Minibinder mutants against a bacterial deaminase-reductase domain protein

The target was a bifunctional deaminase-reductase C-terminal domain-containing protein from Actinomycetes, or possibly one domain of it.

Target sequence: MGRLRYGVIISLDGYARDASGSFAWARPDHDLHSFINEKERDVRTYIYGRGLWETMRYWQNPPRGEVNAPEHDEFATIWQGADKVIVSTTLEPPTEPRTQLWDTLDVDRLAALVGDASTDVSIGGPTLAADALRAGLVDEITAYVMPHVAGGGLPWLPDGFTSELTLREQRTFGSGAVALVYDVTRSAS

Starting minibinder: PKWRVEILSQEGDRADALLINEDDPNKLITKEEVASAVEKYGKPYAVYPAGEGQFVAQVKLKRPLN

Modelled complex:
Amino acid sequence: MGRLRYGVIISLDGYARDASGSFAWARPDHDLHSFINEKERDVRTYIYGRGLWETMRYWQNPPRGEVNAPEHDEFATIWQGADKVIVSTTLEPPTEPRTQLWDTLDVDRLAALVGDASTDVSIGGPTLAADALRAGLVDEITAYVMPHVAGGGLPWLPDGFTSELTLREQRTFGSGAVALVYDVTRSAS
Amino acid sequence: PKWRVEILSQEGDRADALLINEDDPNKLITKEEVASAVEKYGKPYAVYPAGEGQFVAQVKLKRPLN
Repeated sequence: MGRLRYGVIISLDGYARDASGSFAWARPDHDLHSFINEKERDVRTYIYGRGLWETMRYWQNPPRGEVNAPEHDEFATIWQGADKVIVSTTLEPPTEPRTQLWDTLDVDRLAALVGDASTDVSIGGPTLAADALRAGLVDEITAYVMPHVAGGGLPWLPDGFTSELTLREQRTFGSGAVALVYDVTRSAS
Repeated sequence: PKWRVEILSQEGDRADALLINEDDPNKLITKEEVASAVEKYGKPYAVYPAGEGQFVAQVKLKRPLN
């Protein structure tokens, strides 16, 4: 019933993090962040590797100011309401609610989790998503392309991966960012 | 833990400030730490993760930057 999504903010040249490990250039403006929230409202499970989990656990208790952007607070609410699966052998059990640890990203276990879900599941981070992409389990790929050329870093797609895609949705934003939403086209085999 | 501050951009009365903790790549910044780090510039209204030990604070400036 649910679908497995892979969505990531990337540089124009296809990196999720630059060579320094930074993604400071990936900060969304109001319109982009609101669009991301629109997409994410249907997600009730997030799957992360340890590295991205350490980043995303920010959203459990984000700093909130007197004058906070509504889209920032909305994403925190979406994220807090979702279940989180962290794939790691090194992470101590998290104290955050709605979390569980998996030792590995077992393809059969992932397929079962997605098949049993009533809503969509999001897999985050290029390293972990590479396994799901190669296994043919990803149903939707979204690129949020920033107007930035990183020149190197962590590629958003695995080396040698090929697939046919069908454009479902595209949108441009005042910042120069572009959202591209693709269905992954699968052949019966 | 101290946060190094680097101004990334300015547009009008708003600026983006990169906040870096070089000692702990997994450190999550607190509301108090954001406010303290950007105090001389203005008041933060949003914070986003930006990398290991890195966050971007969006700041309403109390005066123009140099």

All structures and binding outcomes here came from computation, not experiment.

The first mutant, V47A, was inferior by the score to the starting design, the initial reference. Binder V47, in strand 3, had rested against target Y58 and P63, with its backbone hydrogen-bonded to target Y58 and H72. The mutant could not be placed reliably, but alanine may have been too small to fill the site.

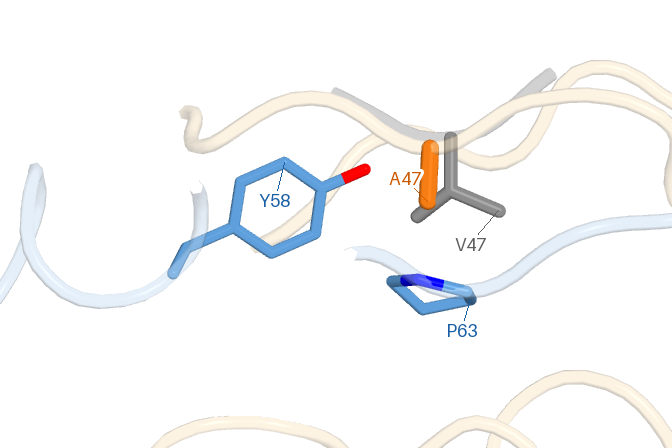
V47A beside target Y58 and P63, with the old side chain gray, the new one orange and target residues blue. Here and below, any dashes link polar atoms that lie close in one sampled model; the description keeps to bonds found in a majority of the models.

With K43E/A50S, predicted affinity fell. In strand 3, binder K43 had formed a salt bridge with target E66, while A50 had lain against target A24 and hydrogen-bonded through its backbone to S22 and F23. No dependable binding mode emerged. Repulsion from E66 was plausible, but the effects of the two mutations could not be separated.

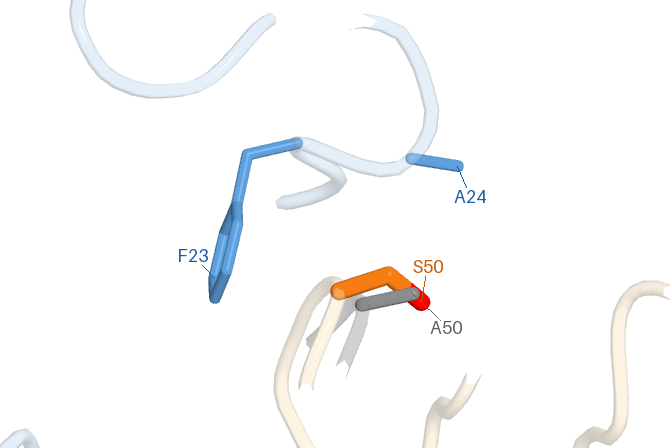
A50S with target F23 and A24.

V47F was predicted to destabilize the complex, and the binder's placement was uncertain. Since a smaller and a larger side chain had both done worse, the space beside target Y58 and P63 seemed to suit something about the size of valine.

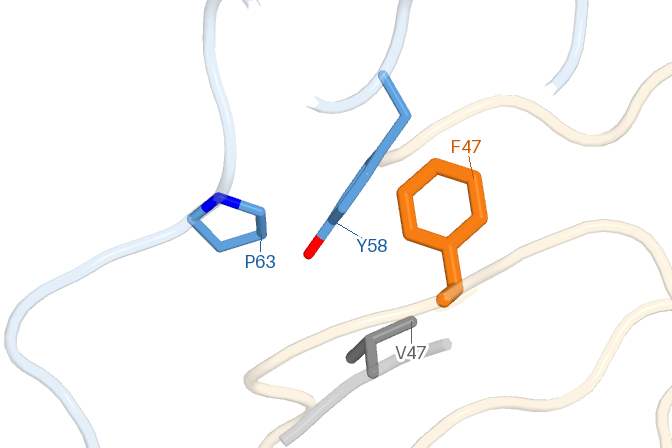
V47F with target Y58 and P63.

Y48N lowered predicted affinity. This strand 3 tyrosine had nestled among target P28, H33, W59 and H72 and hydrogen-bonded to H33. The mutant's modelled complex was unreliable. Asparagine can make hydrogen bonds too, but it probably lacked the reach and broad ring that this largely aromatic patch accommodated.

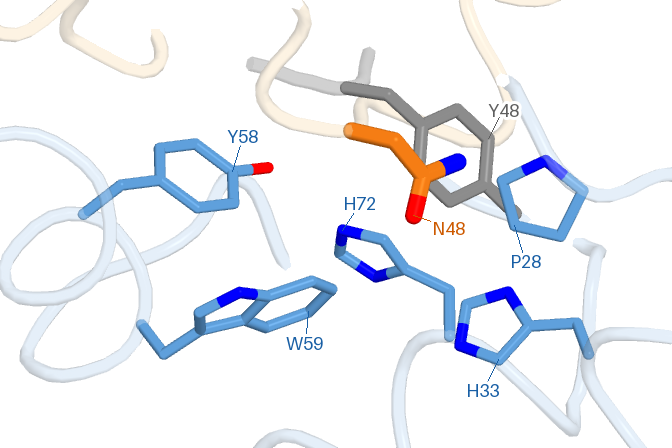
Y48N among target P28, H33, Y58, W59 and H72.

With P44F, predicted affinity rose sharply. The proline in strand 3 had made no lasting contact, whereas phenylalanine lay against R64 and G65 in a target loop. Binder Y48 and Q58 also gained contact with target R27, while V47 lost target P63. Glycine leaves the backbone accessible to a flat ring, which may explain the gain, although removing proline could also have relaxed the strand. This mutant became the reference.

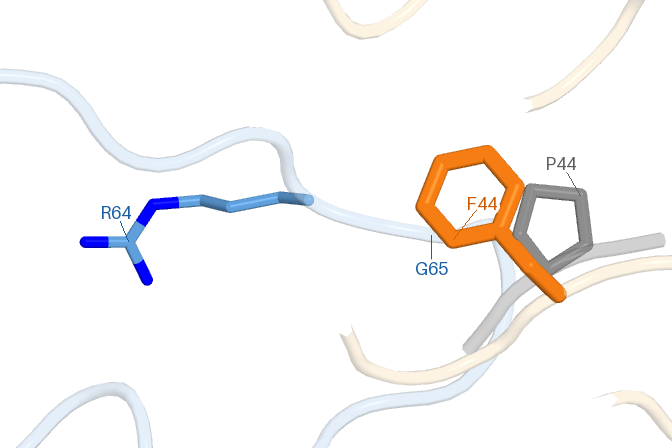
P44F with target R64 and G65.

V47F/A50I was far inferior by the score to the new reference. Both binder positions had supplied backbone hydrogen bonds, V47 to target Y58 and H72, and A50 to target S22 and F23. Added bulk may have kept strand 3 from seating closely, but the modelled arrangement was too uncertain to show this.

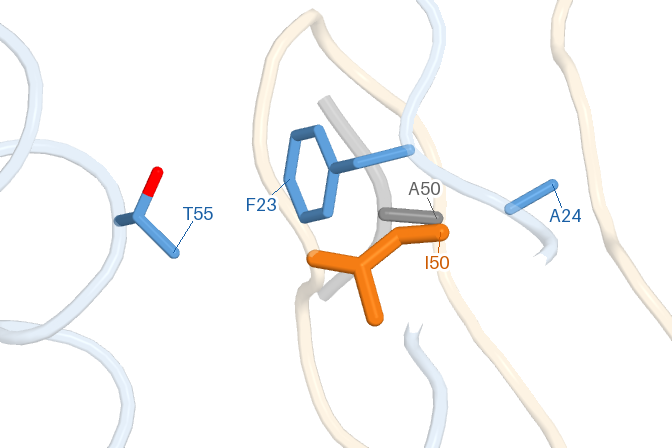
A50I of the double mutant, with target F23, A24 and T55.

A50I alone was predicted to destabilize the complex. Isoleucine contacted target F23 and A24, but the backbone hydrogen bonds to S22 and F23 disappeared. Binder Y48 lost target R27 and P28, and V56 lost target A24, although P49 gained target W59. The branched side chain probably held the strand away from the target loop.

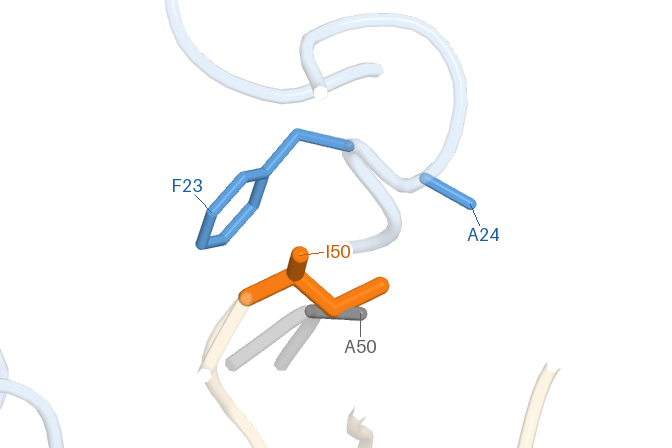
A50I with target F23 and A24.

Predicted affinity fell steeply with F55I. Binder F55, in strand 4, had leaned on target Y58, and the mutant had no trustworthy placement. Isoleucine is also hydrophobic, so the result suggested that the shape or reach of the aromatic ring mattered.

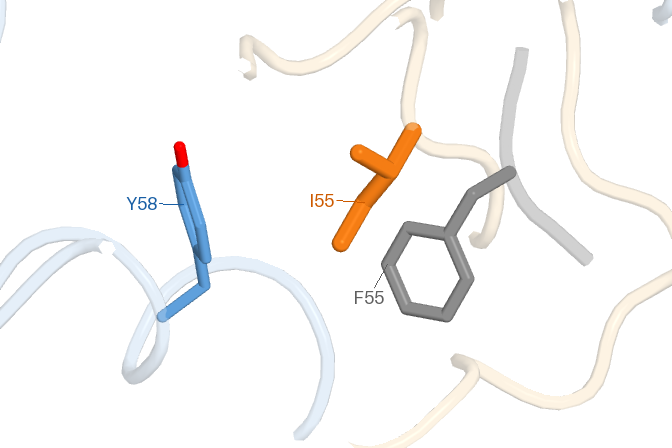
F55I beside target Y58.

N26H left predicted affinity essentially unchanged. The asparagine, in a binder loop, had only grazed target E54. Histidine made fuller contact with it, and binder V47 settled against target Y58. These contacts apparently added little, and the mutation was not kept.

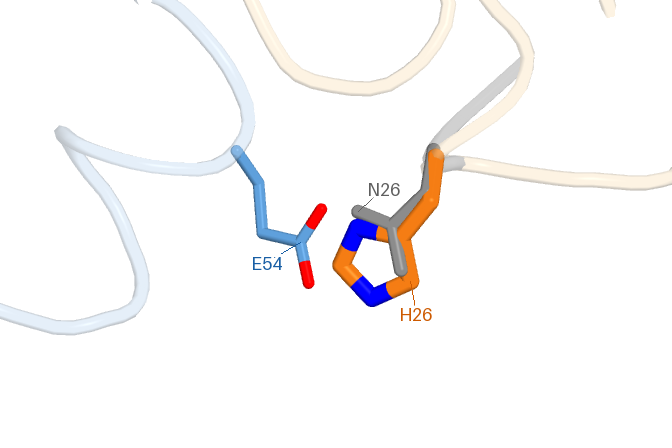
N26H beside target E54.

D16A/V34P was predicted to destabilize the complex severely. Binder D16, in strand 2, had formed a salt bridge with target R27, which alanine hardly reached. V34, in the binder's helix, had brushed target P63, while proline made no persistent contact. Binder Q58 also lost target R27. The missing charge pair, a helix distorted by proline, or both could have been responsible.

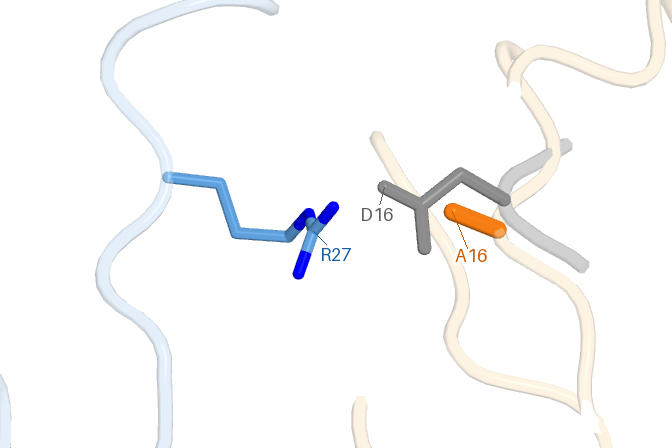
D16A beside target R27.

N26H/F44E was inferior by the score. Histidine again met target E54, but glutamate only skimmed target G65 and V67, where the ring had covered R64 and G65. Binder K43 lost its packing against target E66, while Y45 gained a backbone hydrogen bond with target A69 and V47 gained packing against target Y58. Because N26H alone had been neutral, F44E was the likelier cause.

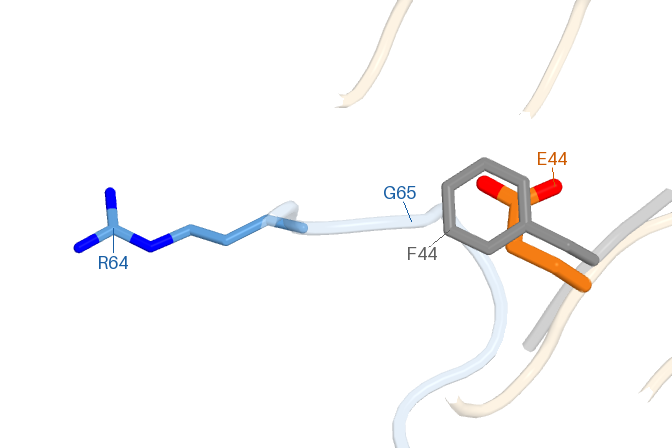
F44E with target R64 and G65.

With F44N, predicted affinity fell. Asparagine gave up the ring's contacts with target R64 and G65 and made only glancing ones with E66 and V67, though binder V47 again gained packing against target Y58. Neither polar replacement had matched phenylalanine, suggesting that the ring contributed something beyond the removal of proline.

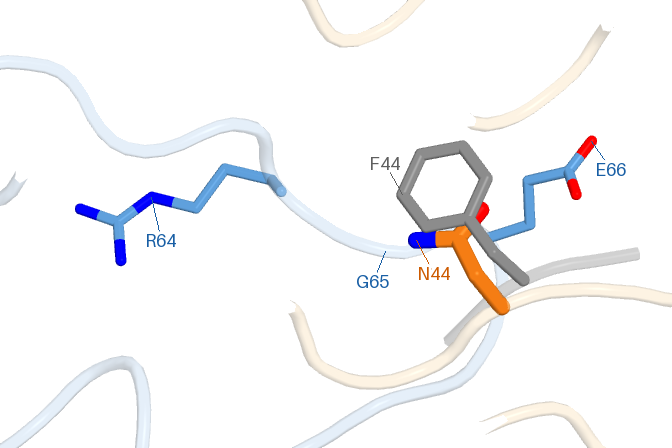
F44N with target R64, G65 and E66.

Y48T/F55R was far inferior by the score. It removed both the binder ring that met target R27, P28, H33, W59 and H72 and the one that met target Y58, and no credible complex was obtained. Each position had already been sensitive on its own, so both mutations probably contributed.

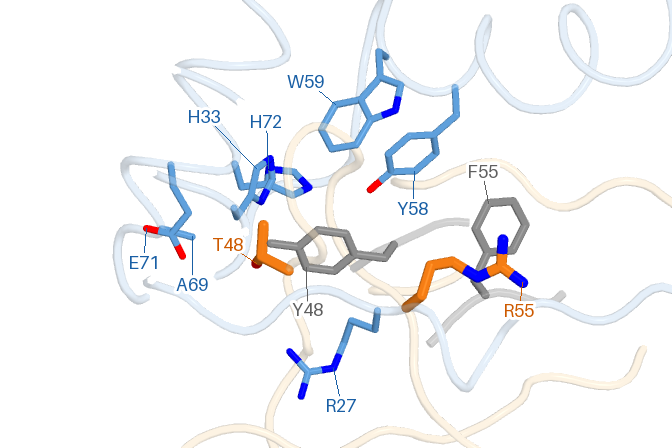
Y48T/F55R laid onto the reference pose, with target R27, H33, Y58, W59, A69, E71 and H72.

A50M reduced predicted affinity. Like isoleucine, methionine contacted target F23 and A24 but lost the backbone hydrogen bonds to S22 and F23. Binder Y48 lost target R27 and P28, K31 lost target P63, and P49 gained target W59. A flexible, unbranched side chain had thus behaved much like a branched one, pointing to size as the problem.

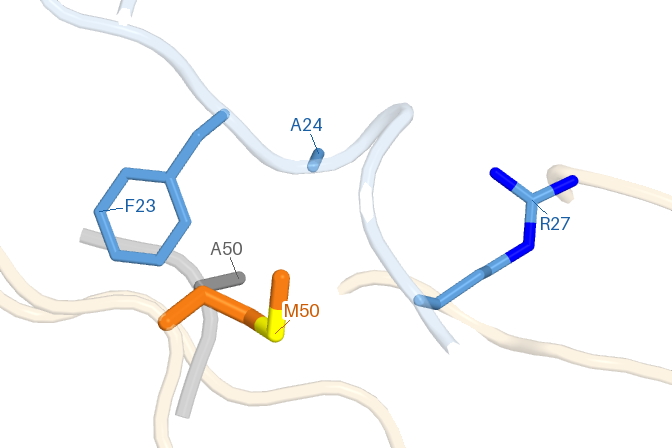
A50M with target F23, A24 and R27.

V56E was predicted to destabilize the complex greatly. This strand 4 valine had sat against target A24 and R27, and the mutant could not be positioned with confidence. Although glutamate can pair with arginine, the site probably called for nonpolar contact with the alanine and the arginine's hydrocarbon stem, making a charge costly to bury.

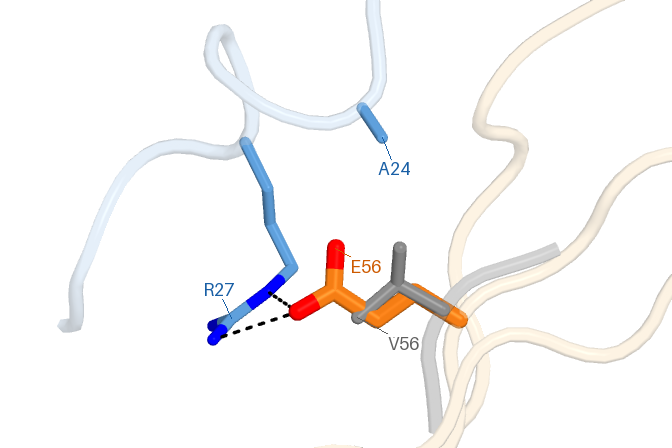
V56E with target A24 and R27.

Predicted affinity fell sharply with A50M/G51L. Binder G51, next to the backbone hydrogen bonds of A50, had lightly touched target R17, G21 and F23. The mutant gave no reliable arrangement. The loss exceeded that of A50M alone, so leucine may have added crowding or disfavored a backbone shape that glycine allowed.

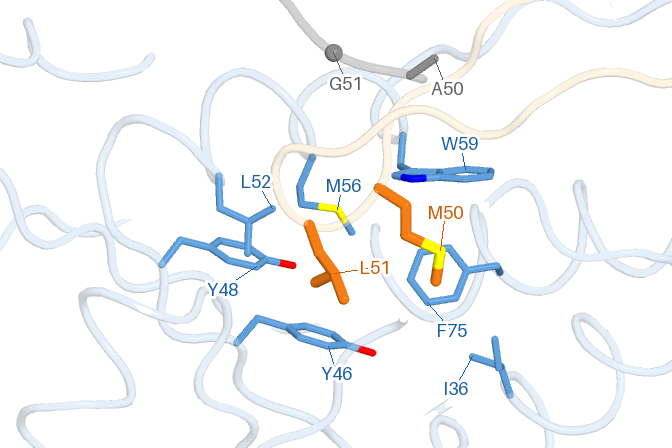
A50M/G51L laid onto the reference pose, with target I36, Y46, Y48, L52, M56, W59 and F75.

I29M was far inferior by the score. At this binder loop position, isoleucine and methionine both made only marginal contact with target P63, so the contacts did not explain the result.

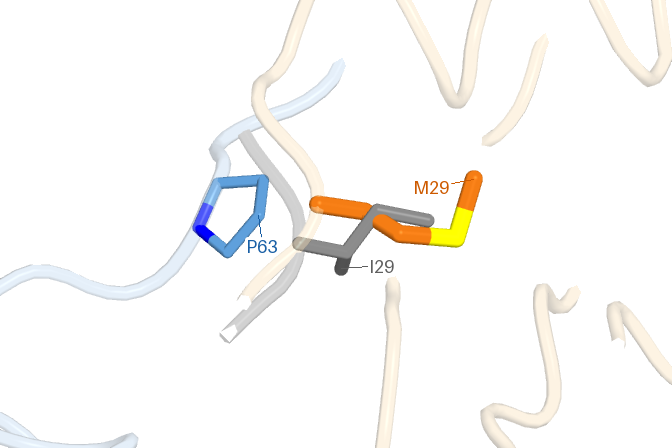
I29M near target P63.

A35E/Q58Y was predicted to stabilize the complex and became the reference. Position 35, in the binder's helix, had no lasting target contact before or after. In strand 4, the new tyrosine kept glutamine's contact with target R27 and added a hydrogen bond to the backbone of target P28. Binder L8 gained target R27, and new backbone hydrogen bonds joined binder Y45 to target A69 and binder A50 to target A24. Binder K43, Y45 and Y48 lost packing against target E66, V67 and R27, respectively. A ring lying along arginine with its hydroxyl reaching the backbone offered a plausible explanation, but neither mutation was tested alone.

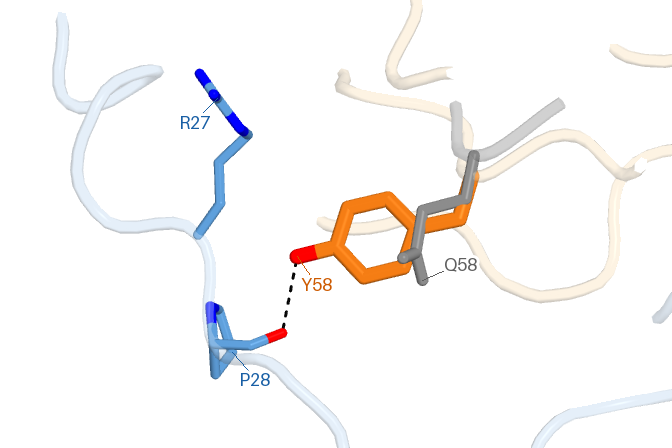
Binder Q58Y with target R27 and P28.

The best design overall carried A35E/P44F/Q58Y. It was far superior by the score to the starting design, and its interface was predicted with confidence.

Final sequence: PKWRVEILSQEGDRADALLINEDDPNKLITKEEVESAVEKYGKFYAVYPAGEGQFVAYVKLKRPLN

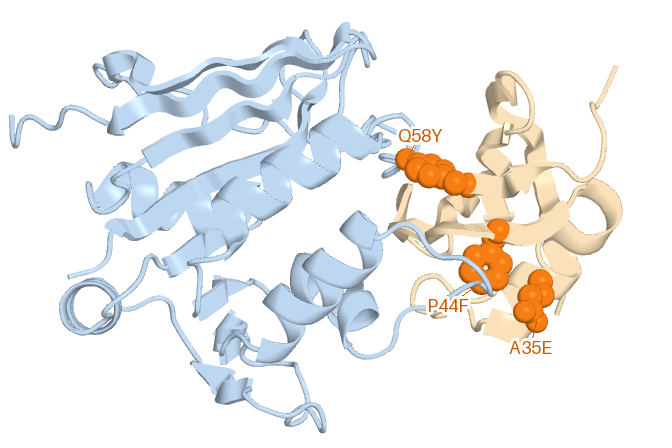
The final complex, with the target pale blue, the binder pale orange and side chains that differ from the start as orange spheres.

Against this target, the predictions favored a closely seated strand 3 that combined backbone hydrogen bonds with well-placed rings. They preferred phenylalanine at binder position 44, over target P63, R64 and G65, and tyrosine at 48, among target P28, H33, W59 and H72. Size appeared decisive nearby, with valine favored at 47 and alanine at 50, where the backbone bonded to target S22, F23 and A24.

In strand 4, the predictions favored an aromatic ring at 55 against target Y58 and a compact nonpolar residue at 56. Binder D16 and Y58 beside target R27, and binder K43 opposite target E66, also belonged to the preferred interface, though their support came only from double mutants. The predictions argued against bulk at 50 and probably 51, shrinking or enlarging V47, replacing the rings at 44, 48 or 55 with nonaromatic residues, a negative charge at 56, and methionine at 29.